Client: My target is a helix-turn-helix transcriptional regulator from Eubacteriales: MSFLNKYIPDFKNCYFDFKVNANDNNYKKNSSKVKLILENMREIKLSSPPAANLLFTSLLFELLFELYTNFKISVGNKNMKKTVLDLSKFEPVLEYTKINYKMPISINKIAKVAHLQPEYFCRKFKQYMGQTYLEYLNDVRISHIYKDLINTNDTLCSILEAHGFTNTKLFYRIFKEKFKCTPKHIRKNIPKI

My starting design is a 63-residue minibinder: MKKKKKNREFYEWILETFAKQMRRLFKAHGGSDKEVFSFAAKFHEILEELFEALDDDAWEDLR

Predicted starting complex, target first:
């Protein structure tokens, strides 16, 4: 299971209540704490401080803690949410990509797999995955390329072709961004024993 | 009107930045793409409900 189950047990089935109760001092305290966390996140957006990602992640865990501890309810309203519906439409996208990554995949094609309009698909995929679909597809391809680099002696050219990655300049840019080194460096530093 | 647009832009930034950080954390701990997607989708649902609850004049209070 995910590593977060150790910290937020059964997160998928948790429900939360944010109804305002102005006469409840615990609610006022708890909501004020959440507002402060969000305000600090806004400051990160505005000032772009050093180590912004670390500070944002710290605030994110604090937010999760506050929500789980102070706003969770035992039994939620089981309304079908738009986000839950989107999840069911996007799981086939992930599966299709895992099976078909070696072939060209257009936005129009993958949006049809999700039964969504292309613009809506692109926006929601980025919101949920934190990257564009094309970035995700290339990550899938790069992961398979990495495995072949460390597990075989095949040429880089042969490996790229086998995994649907035909733009060599793009490959080197993305590989360097992800691994901070070259494919040759990775192979040079793999233990042979 | 302008305030509402600024709030929506901030909400979208939080949602996207959250998804980016959680993807990094999940992948660093061997998490699958399905786990990343599932967690991010659930948390986006929670955050959107939170933002709705805070959207009475809440963004003035966030400054």
């Amino acid at each position: 299971m995910s590593f977060l189950n150790k910290y937020i047990p059964d997160f998928k089935n948790c429900y939360f209540d944010f109804k305002v109760n102005a006469n409840d001092n615990n609610y006022k305290k708890n909501s004020s704490k959440v507002k402060l966390i969000l305000e600090n996140m806004r400051e990160i957006k505005l000032s772009s401080p050093p180590a912004a990602n670390l500070l944002f992640t710290s605030l994110l865990f604090e937010l999760l803690f506050e929500l789980y501890t102070n706003f969770k309810i035992s039994v939620g309203n089981k309304n079908m949410k738009k986000t839950v519906l989107d999840l069911s439409k996007f799981e086939p996208v992930l599966e299709y990509t895992k099976i078909n990554y070696k072939m060209p995949i257009s936005i129009n094609k993958i949006a049809k797999v999700a039964h969504l309009q292309p613009e809506y698909f692109c926006r929601k995929f980025k919101q949920y995955m934190g990257q564009t679909y094309l970035e995700y597809l290339n990550d899938v391809r790069i992961s398979h390329i990495y495995k072949d680099l460390i597990n075989t002696n095949d040429t880089l050219c042969s490996i790229l072709e086998a995994h649907g990655f035909t733009n060599t300049k793009l490959f080197y840019r993305i590989f360097k961004e992800k691994f901070k080194c070259t494919p040759k460096h990775i192979r040079k530093n793999i233990p042979k024993i | 009107m302008k305030k509402k647009k600024k709030n929506r832009e901030f909400y979208e930034w939080i949602l996207e930045t959250f998804a980016k950080q959680m993807r990094r954390l999940f992948k660093a701990h061997g998490g699958s793409d399905k786990e990343v997607f599932s967690f991010a989708a659930k948390f986006h649902e929670i955050l959107e409900e939170l933002f709705e609850a805070l959207d009475d004049d809440a963004w003035e209070d966030l400054r």

Where do they meet?

Consultant: The binder's first helix lies against target Met41, Phe56, Phe3 and the stretch from Gln127 to Gln131. Its second meets target Phe11, Phe18, Leu87 and Tyr128. These structures, and every effect on binding we discuss, come from computer prediction rather than laboratory measurement.

Client: Binder Thr17 rests on target Phe56, and binder Ala53 grazes target Phe18. Would you expect p.Thr17Val + p.Ala53Tyr to loosen the hold?

Consultant: Yes, the predicted hold loosens. Valine keeps target Phe56 and tyrosine settles against target Phe18, but binder Gln21 loses its hydrogen bond to target Asn53, which may contribute. The starting design remains the current lead.

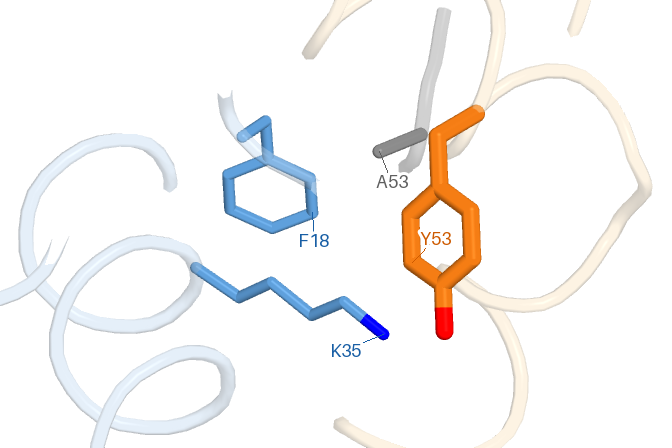
The p.Ala53Tyr substitution near target Phe18 and Lys35, with the old side chain gray, the new orange and target residues blue. Here and below, any dashes link polar atoms that lie close in one sampled model; the text counts only contacts that most of the models share.

Client: Binder Glu12 skims target Gln127, and binder Phe26 covers target Ser2, Phe3 and Leu4. Weaker or stronger with p.Glu12Asp + p.Phe26Ile?

Consultant: Stronger, as modelled, so this candidate becomes the current lead. Aspartate hydrogen-bonds to target Gln127, while isoleucine keeps only target Phe3. The shorter acid may position its carboxylate better, though either substitution could be responsible.

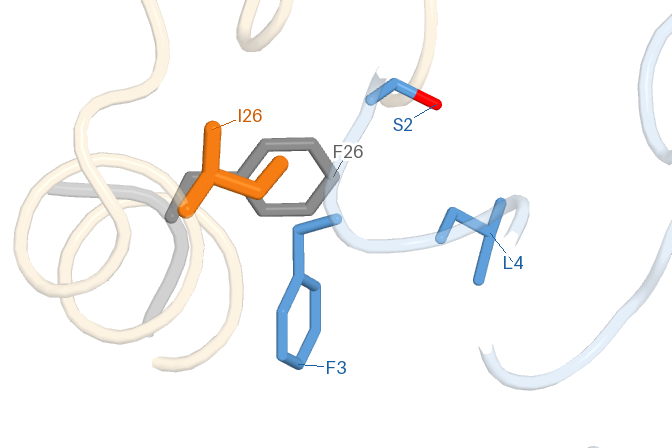
The p.Phe26Ile substitution beside target Ser2, Phe3 and Leu4.

Client: Binder Leu15 brushes target Gln127, and binder Leu54 meets target Leu38. Does p.Leu15Phe + p.Leu54Asn impair binding?

Consultant: No, predicted binding is about the same, and the current lead stays. Phenylalanine lies against target Gln127 and Tyr128, while asparagine finds no lasting partner. Gain and loss may cancel.

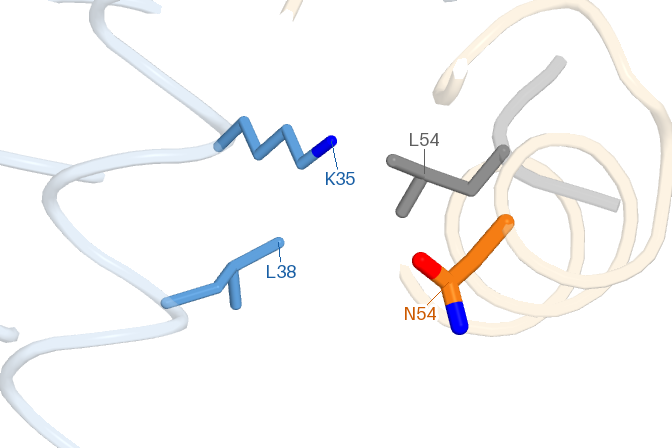
The p.Leu54Asn substitution with target Lys35 and Leu38.

Client: Binder Phe39 contacts target Leu4 and Phe11, and binder Glu45 touches target Asn79. Would p.Phe39Glu + p.Glu45Gln be expected to raise or lower binding?

Consultant: Neither; computed binding is essentially unchanged, so the pair is dropped. The new glutamate hydrogen-bonds to target Ser2 and the backbone of Phe3 and Leu4, perhaps compensating for lost aromatic packing. Glutamine touches target Met80.

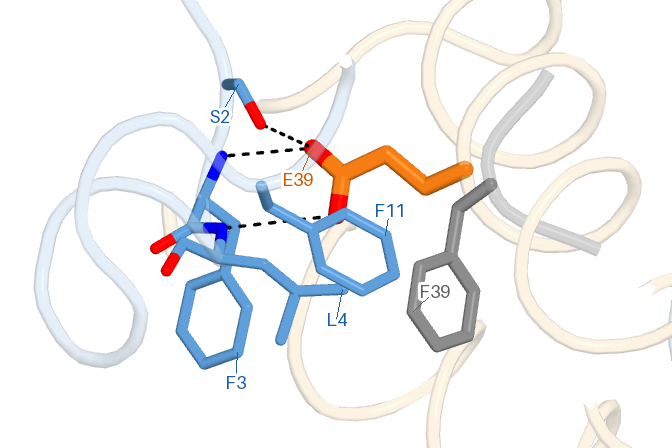
The p.Phe39Glu substitution with target Ser2, Phe3, Leu4 and Phe11.

Client: Binder Leu47 grazes target Leu63, while binder Glu49 touches target Phe18 and hydrogen-bonds to Asn79. Is binding lower or higher after p.Leu47Ser + p.Glu49His?

Consultant: Much lower, in the prediction. Serine has no stable contact, and histidine only skims target Asp17 and Phe18. Losing both a hydrophobic side chain and a hydrogen bond could explain it.

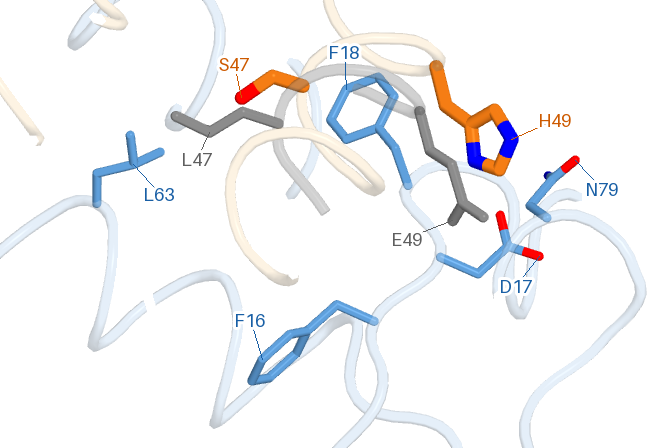
The p.Leu47Ser + p.Glu49His substitutions with target Asp17, Phe18, Leu63 and Asn79.

Client: Binder Leu15 hardly reaches target Gln127, whereas binder Phe43 sits against target Phe11 and Leu64. After p.Leu15Arg + p.Phe43Met, does it bind more or less avidly?

Consultant: Apparently neither, as modelled, so the current lead stands. Arginine remains peripheral, and methionine keeps both of phenylalanine's partners, suggesting that a flexible hydrophobic chain can replace that ring.

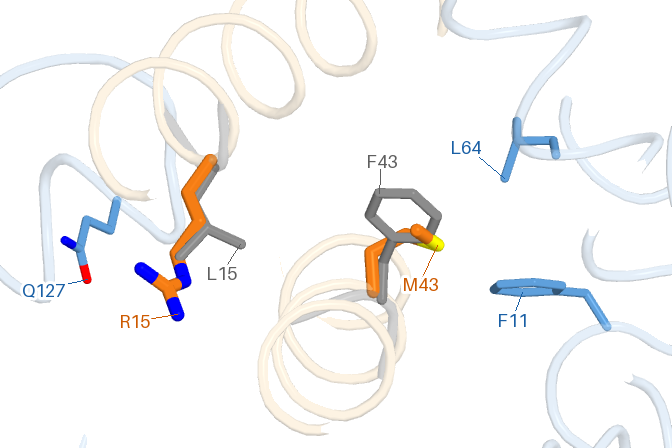
The p.Leu15Arg + p.Phe43Met substitutions with target Phe11, Leu64 and Gln127.

Client: Binder Thr17 meets target Phe56, and binder Leu50 meets target Phe18 and Val34. Would you expect p.Thr17Asn + p.Leu50Tyr to loosen the hold?

Consultant: Yes, it is predicted to loosen. Asparagine retains target Phe56; tyrosine adds target Ser31, Lys35 and Leu38, hydrogen-bonding to the first two. Burying a hydroxyl may cost more than those bonds repay, or threonine may matter, since both candidates replacing it fare worse.

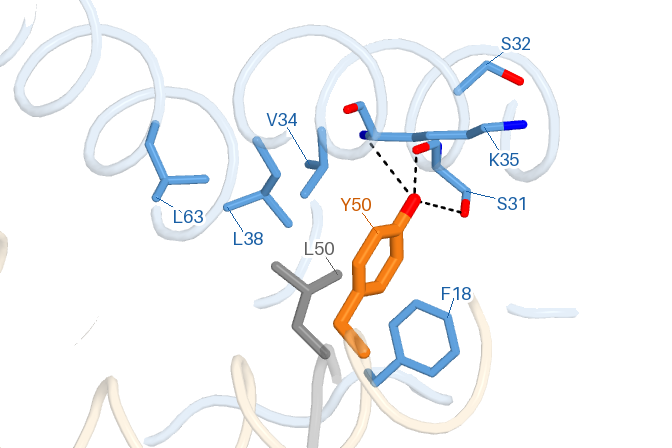
The p.Leu50Tyr substitution among target Phe18, Ser31, Val34, Lys35 and Leu38.

Client: Binder His29 leans on target Phe3, and binder Asp33 on target Met129 and Tyr136. Does p.His29Leu + p.Asp33Ile impair binding?

Consultant: Yes, predicted binding suffers. Both keep their partners, and isoleucine adds target Leu94, but hydrogen bonds to target Gln127 and Lys12 disappear elsewhere. Extra hydrophobic contact seemingly fails to compensate.

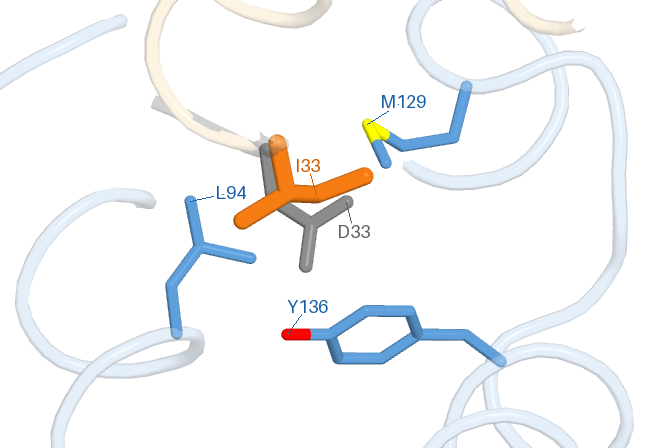
The p.Asp33Ile substitution with target Leu94, Met129 and Tyr136.

Client: Binder Ala19 lightly touches target Lys126 through Gly130, and binder Lys20 brushes that glycine. Weaker or stronger with p.Ala19Val + p.Lys20His?

Consultant: Weaker, by prediction. Valine presses against target Met129 and Gly130, and histidine hydrogen-bonds to the glycine's backbone. However, binder Trp13 loses target Met41 and Ile44, so added bulk may displace the helix.

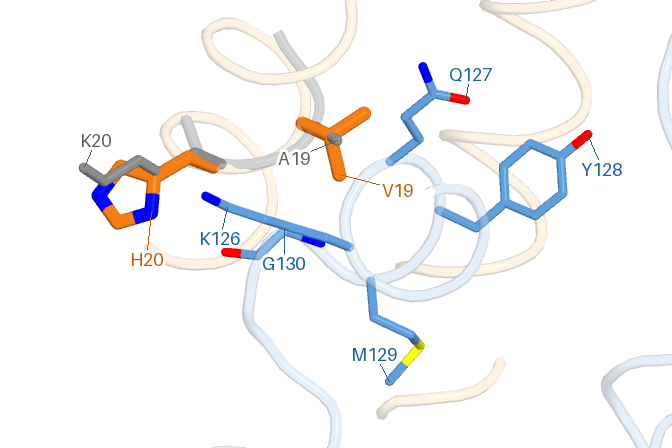
The p.Ala19Val + p.Lys20His substitutions alongside target Lys126 through Gly130.

Client: Binder Ala19 borders that same stretch, and binder Glu45 contacts target Asn79. Would p.Ala19Val + p.Glu45Met raise or lower binding relative to the current lead?

Consultant: Lower it, the prediction suggests. Valine only skims the stretch, and methionine scarcely reaches target Thr83. Valine's branched shape suits helices less than alanine, a plausible cause, though no candidate isolates it.

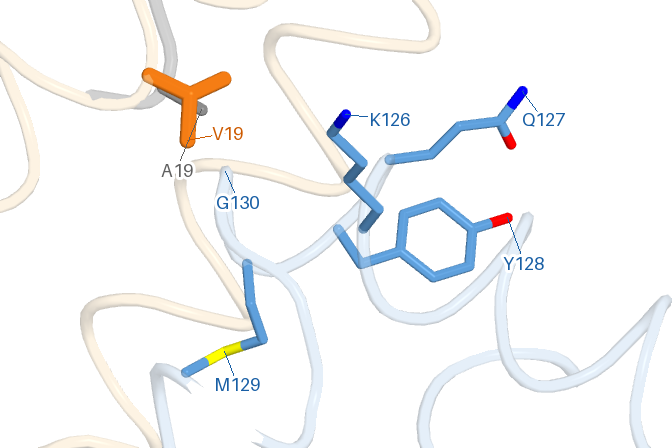
The p.Ala19Val substitution beside target Lys126 through Gly130.

Client: Binder Ala58 touches target Val20, while binder Ala19 skirts target Gln127 and its neighbours. Is binding lower or higher after p.Ala19Glu + p.Ala58Arg?

Consultant: Lower, as computed. Arginine merely brushes target Lys19 and Tyr27. Glutamate meets target Gln127, which loses binder Asp12 and Glu16, again suggesting crowding at binder position 19.

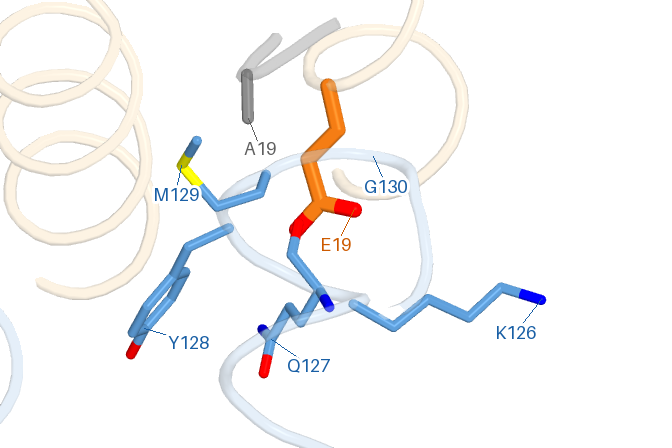
The p.Ala19Glu substitution beside target Lys126 through Gly130.

Client: Binder Ser38 grazes target Leu87, and binder Leu50 rests on target Phe18 and Val34. After p.Ser38Glu + p.Leu50Phe, does it bind more or less avidly?

Consultant: More avidly, it seems from the prediction, making this the current lead. Glutamate lies against target Leu87, and phenylalanine adds target Ser31, Lys35, Leu38 and Phe71. The ring probably fills this pocket without tyrosine's hydroxyl to accommodate, although credit belongs to the pair.

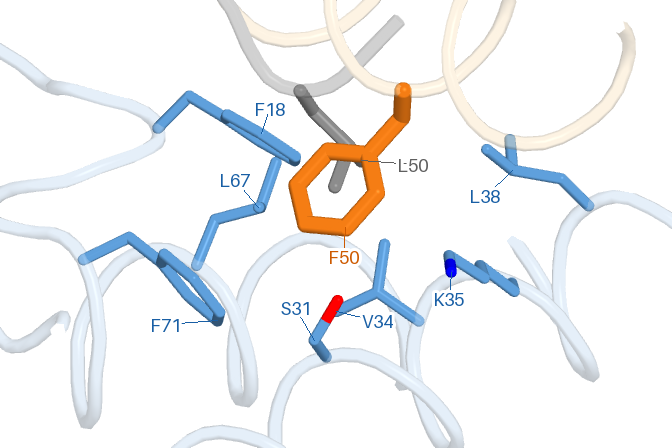
The p.Leu50Phe substitution among target Phe18, Ser31, Val34, Lys35, Leu38 and Phe71.

Client: Binder Leu15 now rests on target Gln127, and binder Leu54 on target Lys35, Leu38 and Glu39. Would you expect p.Leu15Phe + p.Leu54Asn to loosen this hold?

Consultant: Yes, the modelled hold loosens. Phenylalanine only grazes target Gln127, and asparagine target Phe18. This previously neutral pair probably costs more because both leucines are now better engaged.

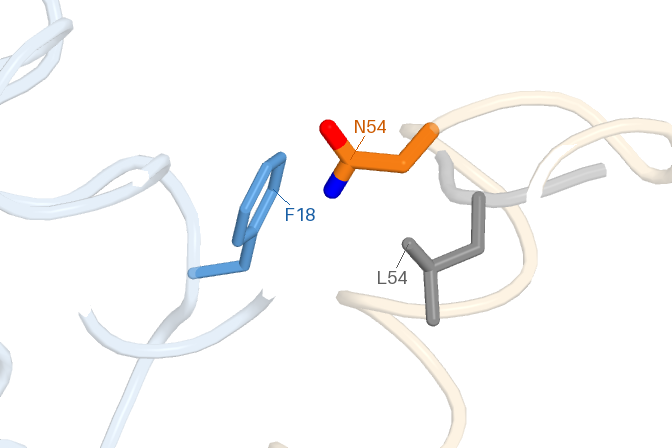
The p.Leu54Asn substitution near target Phe18, with the old binder overlaid on the new pose.

Client: Binder His29 touches target Phe3, and binder Phe39 touches target Leu4, Phe11 and Leu64. Weaker or stronger with p.His29Leu + p.Phe39Trp?

Consultant: Far weaker, as predicted. Both retain their partners, and tryptophan adds target Ile8, while binder Phe10 slips from target Lys45 and Leu46 to Met41. The larger ring may shift the binder, but the leucine is also suspect.

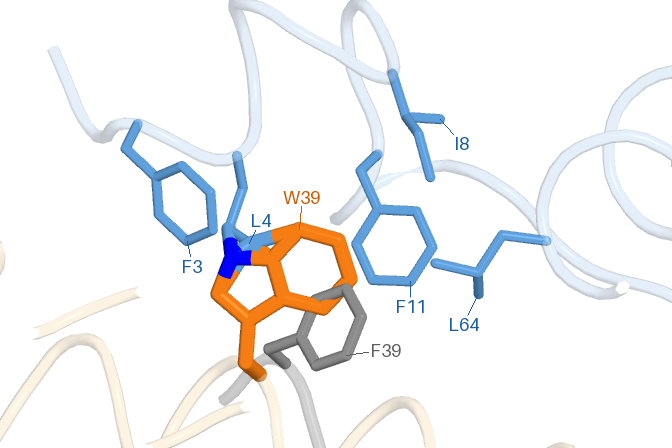
The p.Phe39Trp substitution with target Leu4, Ile8, Phe11 and Leu64.

Client: Binder Ala19 skims target Lys126 through Gly130; binder Phe37 contacts target Asp86, Leu87, Phe90, Tyr128 and Met129. Does p.Ala19Gly + p.Phe37Leu impair binding?

Consultant: No, predicted binding is left intact, and the current lead stays. Glycine touches lightly without adding bulk. Leucine trades target Asp86 for Glu91 and Leu94, so this patch apparently accepts a nonaromatic hydrophobic residue.

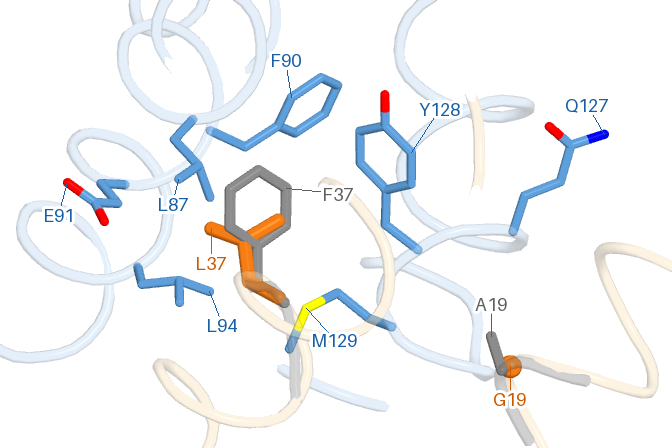
The p.Ala19Gly + p.Phe37Leu substitutions with target Leu87, Phe90, Leu94 and Gln127 through Met129.

Client: Binder Ala40 sits against target Tyr128, and binder His29 against target Phe3. Would p.His29Leu + p.Ala40Thr be expected to raise or lower binding?

Consultant: Lower it sharply, according to the prediction. Both contacts persist, but binder Asp12 loses its hydrogen bond to target Gln127. Threonine may crowd the tyrosine. Every candidate containing p.His29Leu also fares worse, although its own contacts do not explain why.

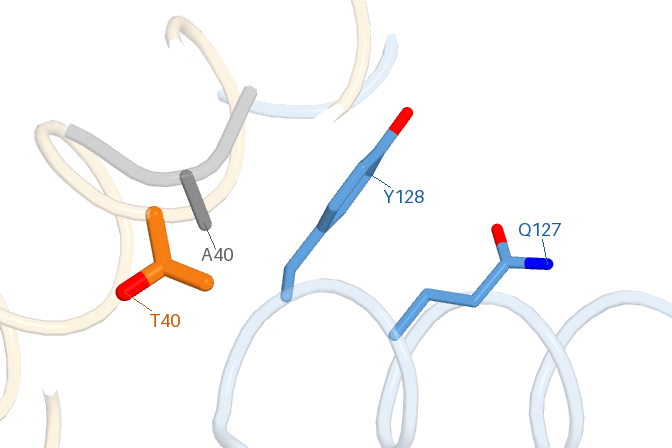
The p.Ala40Thr substitution beside target Gln127 and Tyr128.

Client: Binder Arg23 hydrogen-bonds to target Gln131 and the backbone of Met129 and Gly130. Binder Glu49 touches target Phe18, near the like-charged Asp17. Is binding lower or higher after p.Arg23His + p.Glu49Phe?

Consultant: Lower, as modelled. Histidine still touches target Gln131 but bonds only to Met129; phenylalanine keeps target Phe18. Losing arginine's network probably outweighs any relief from charge repulsion.

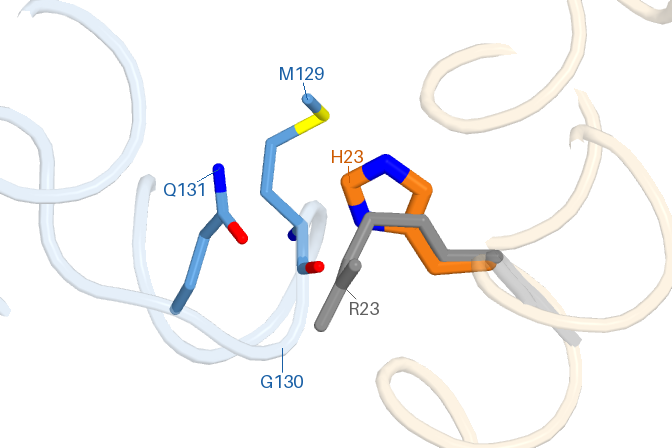
The p.Arg23His substitution with target Met129, Gly130 and Gln131.

Client: Which design comes out best overall?

Consultant: The one carrying p.Glu12Asp + p.Phe26Ile + p.Ser38Glu + p.Leu50Phe, which has a confidently modelled interface and better predicted binding than the start: MKKKKKNREFYDWILETFAKQMRRLIKAHGGSDKEVFEFAAKFHEILEEFFEALDDDAWEDLR

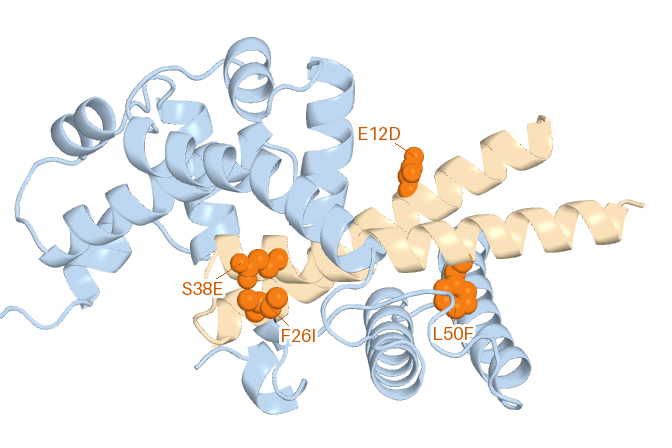
The final complex, with the target pale blue, the binder pale orange and side chains differing from the start as orange spheres.

Client: What does this target want from a binder?

Consultant: The predictions favor a broad hydrophobic face with well-placed polar anchors. On the first helix, binder Phe10, Trp13, Phe18 and Met22 cover the surface around target Lys45, Phe56 and Leu60. On the second, binder Phe37, Phe39, Phe43 and Ile46 continue the packing, while binder Phe50 and Leu54 engage target Lys35 and Leu38. Some rings look replaceable: leucine at binder position 37, methionine at 43 and hydrogen-bonding glutamate at 39 each appear in neutral candidates.

Among polar residues, they favor binder Asp12 beside target Gln127, binder Arg23 reaching the target backbone at Met129 and Gly130, and binder Glu38 against target Leu87. They also favor keeping binder Thr17 and His29, leaving positions 19 and 40 small, and avoiding tryptophan at 39, tyrosine at 50 and small polar replacements for Leu47 or Leu54. Because the substitutions come in pairs, each preference is an inference. Added contacts alone are a poor guide, since a local gain often comes with losses elsewhere.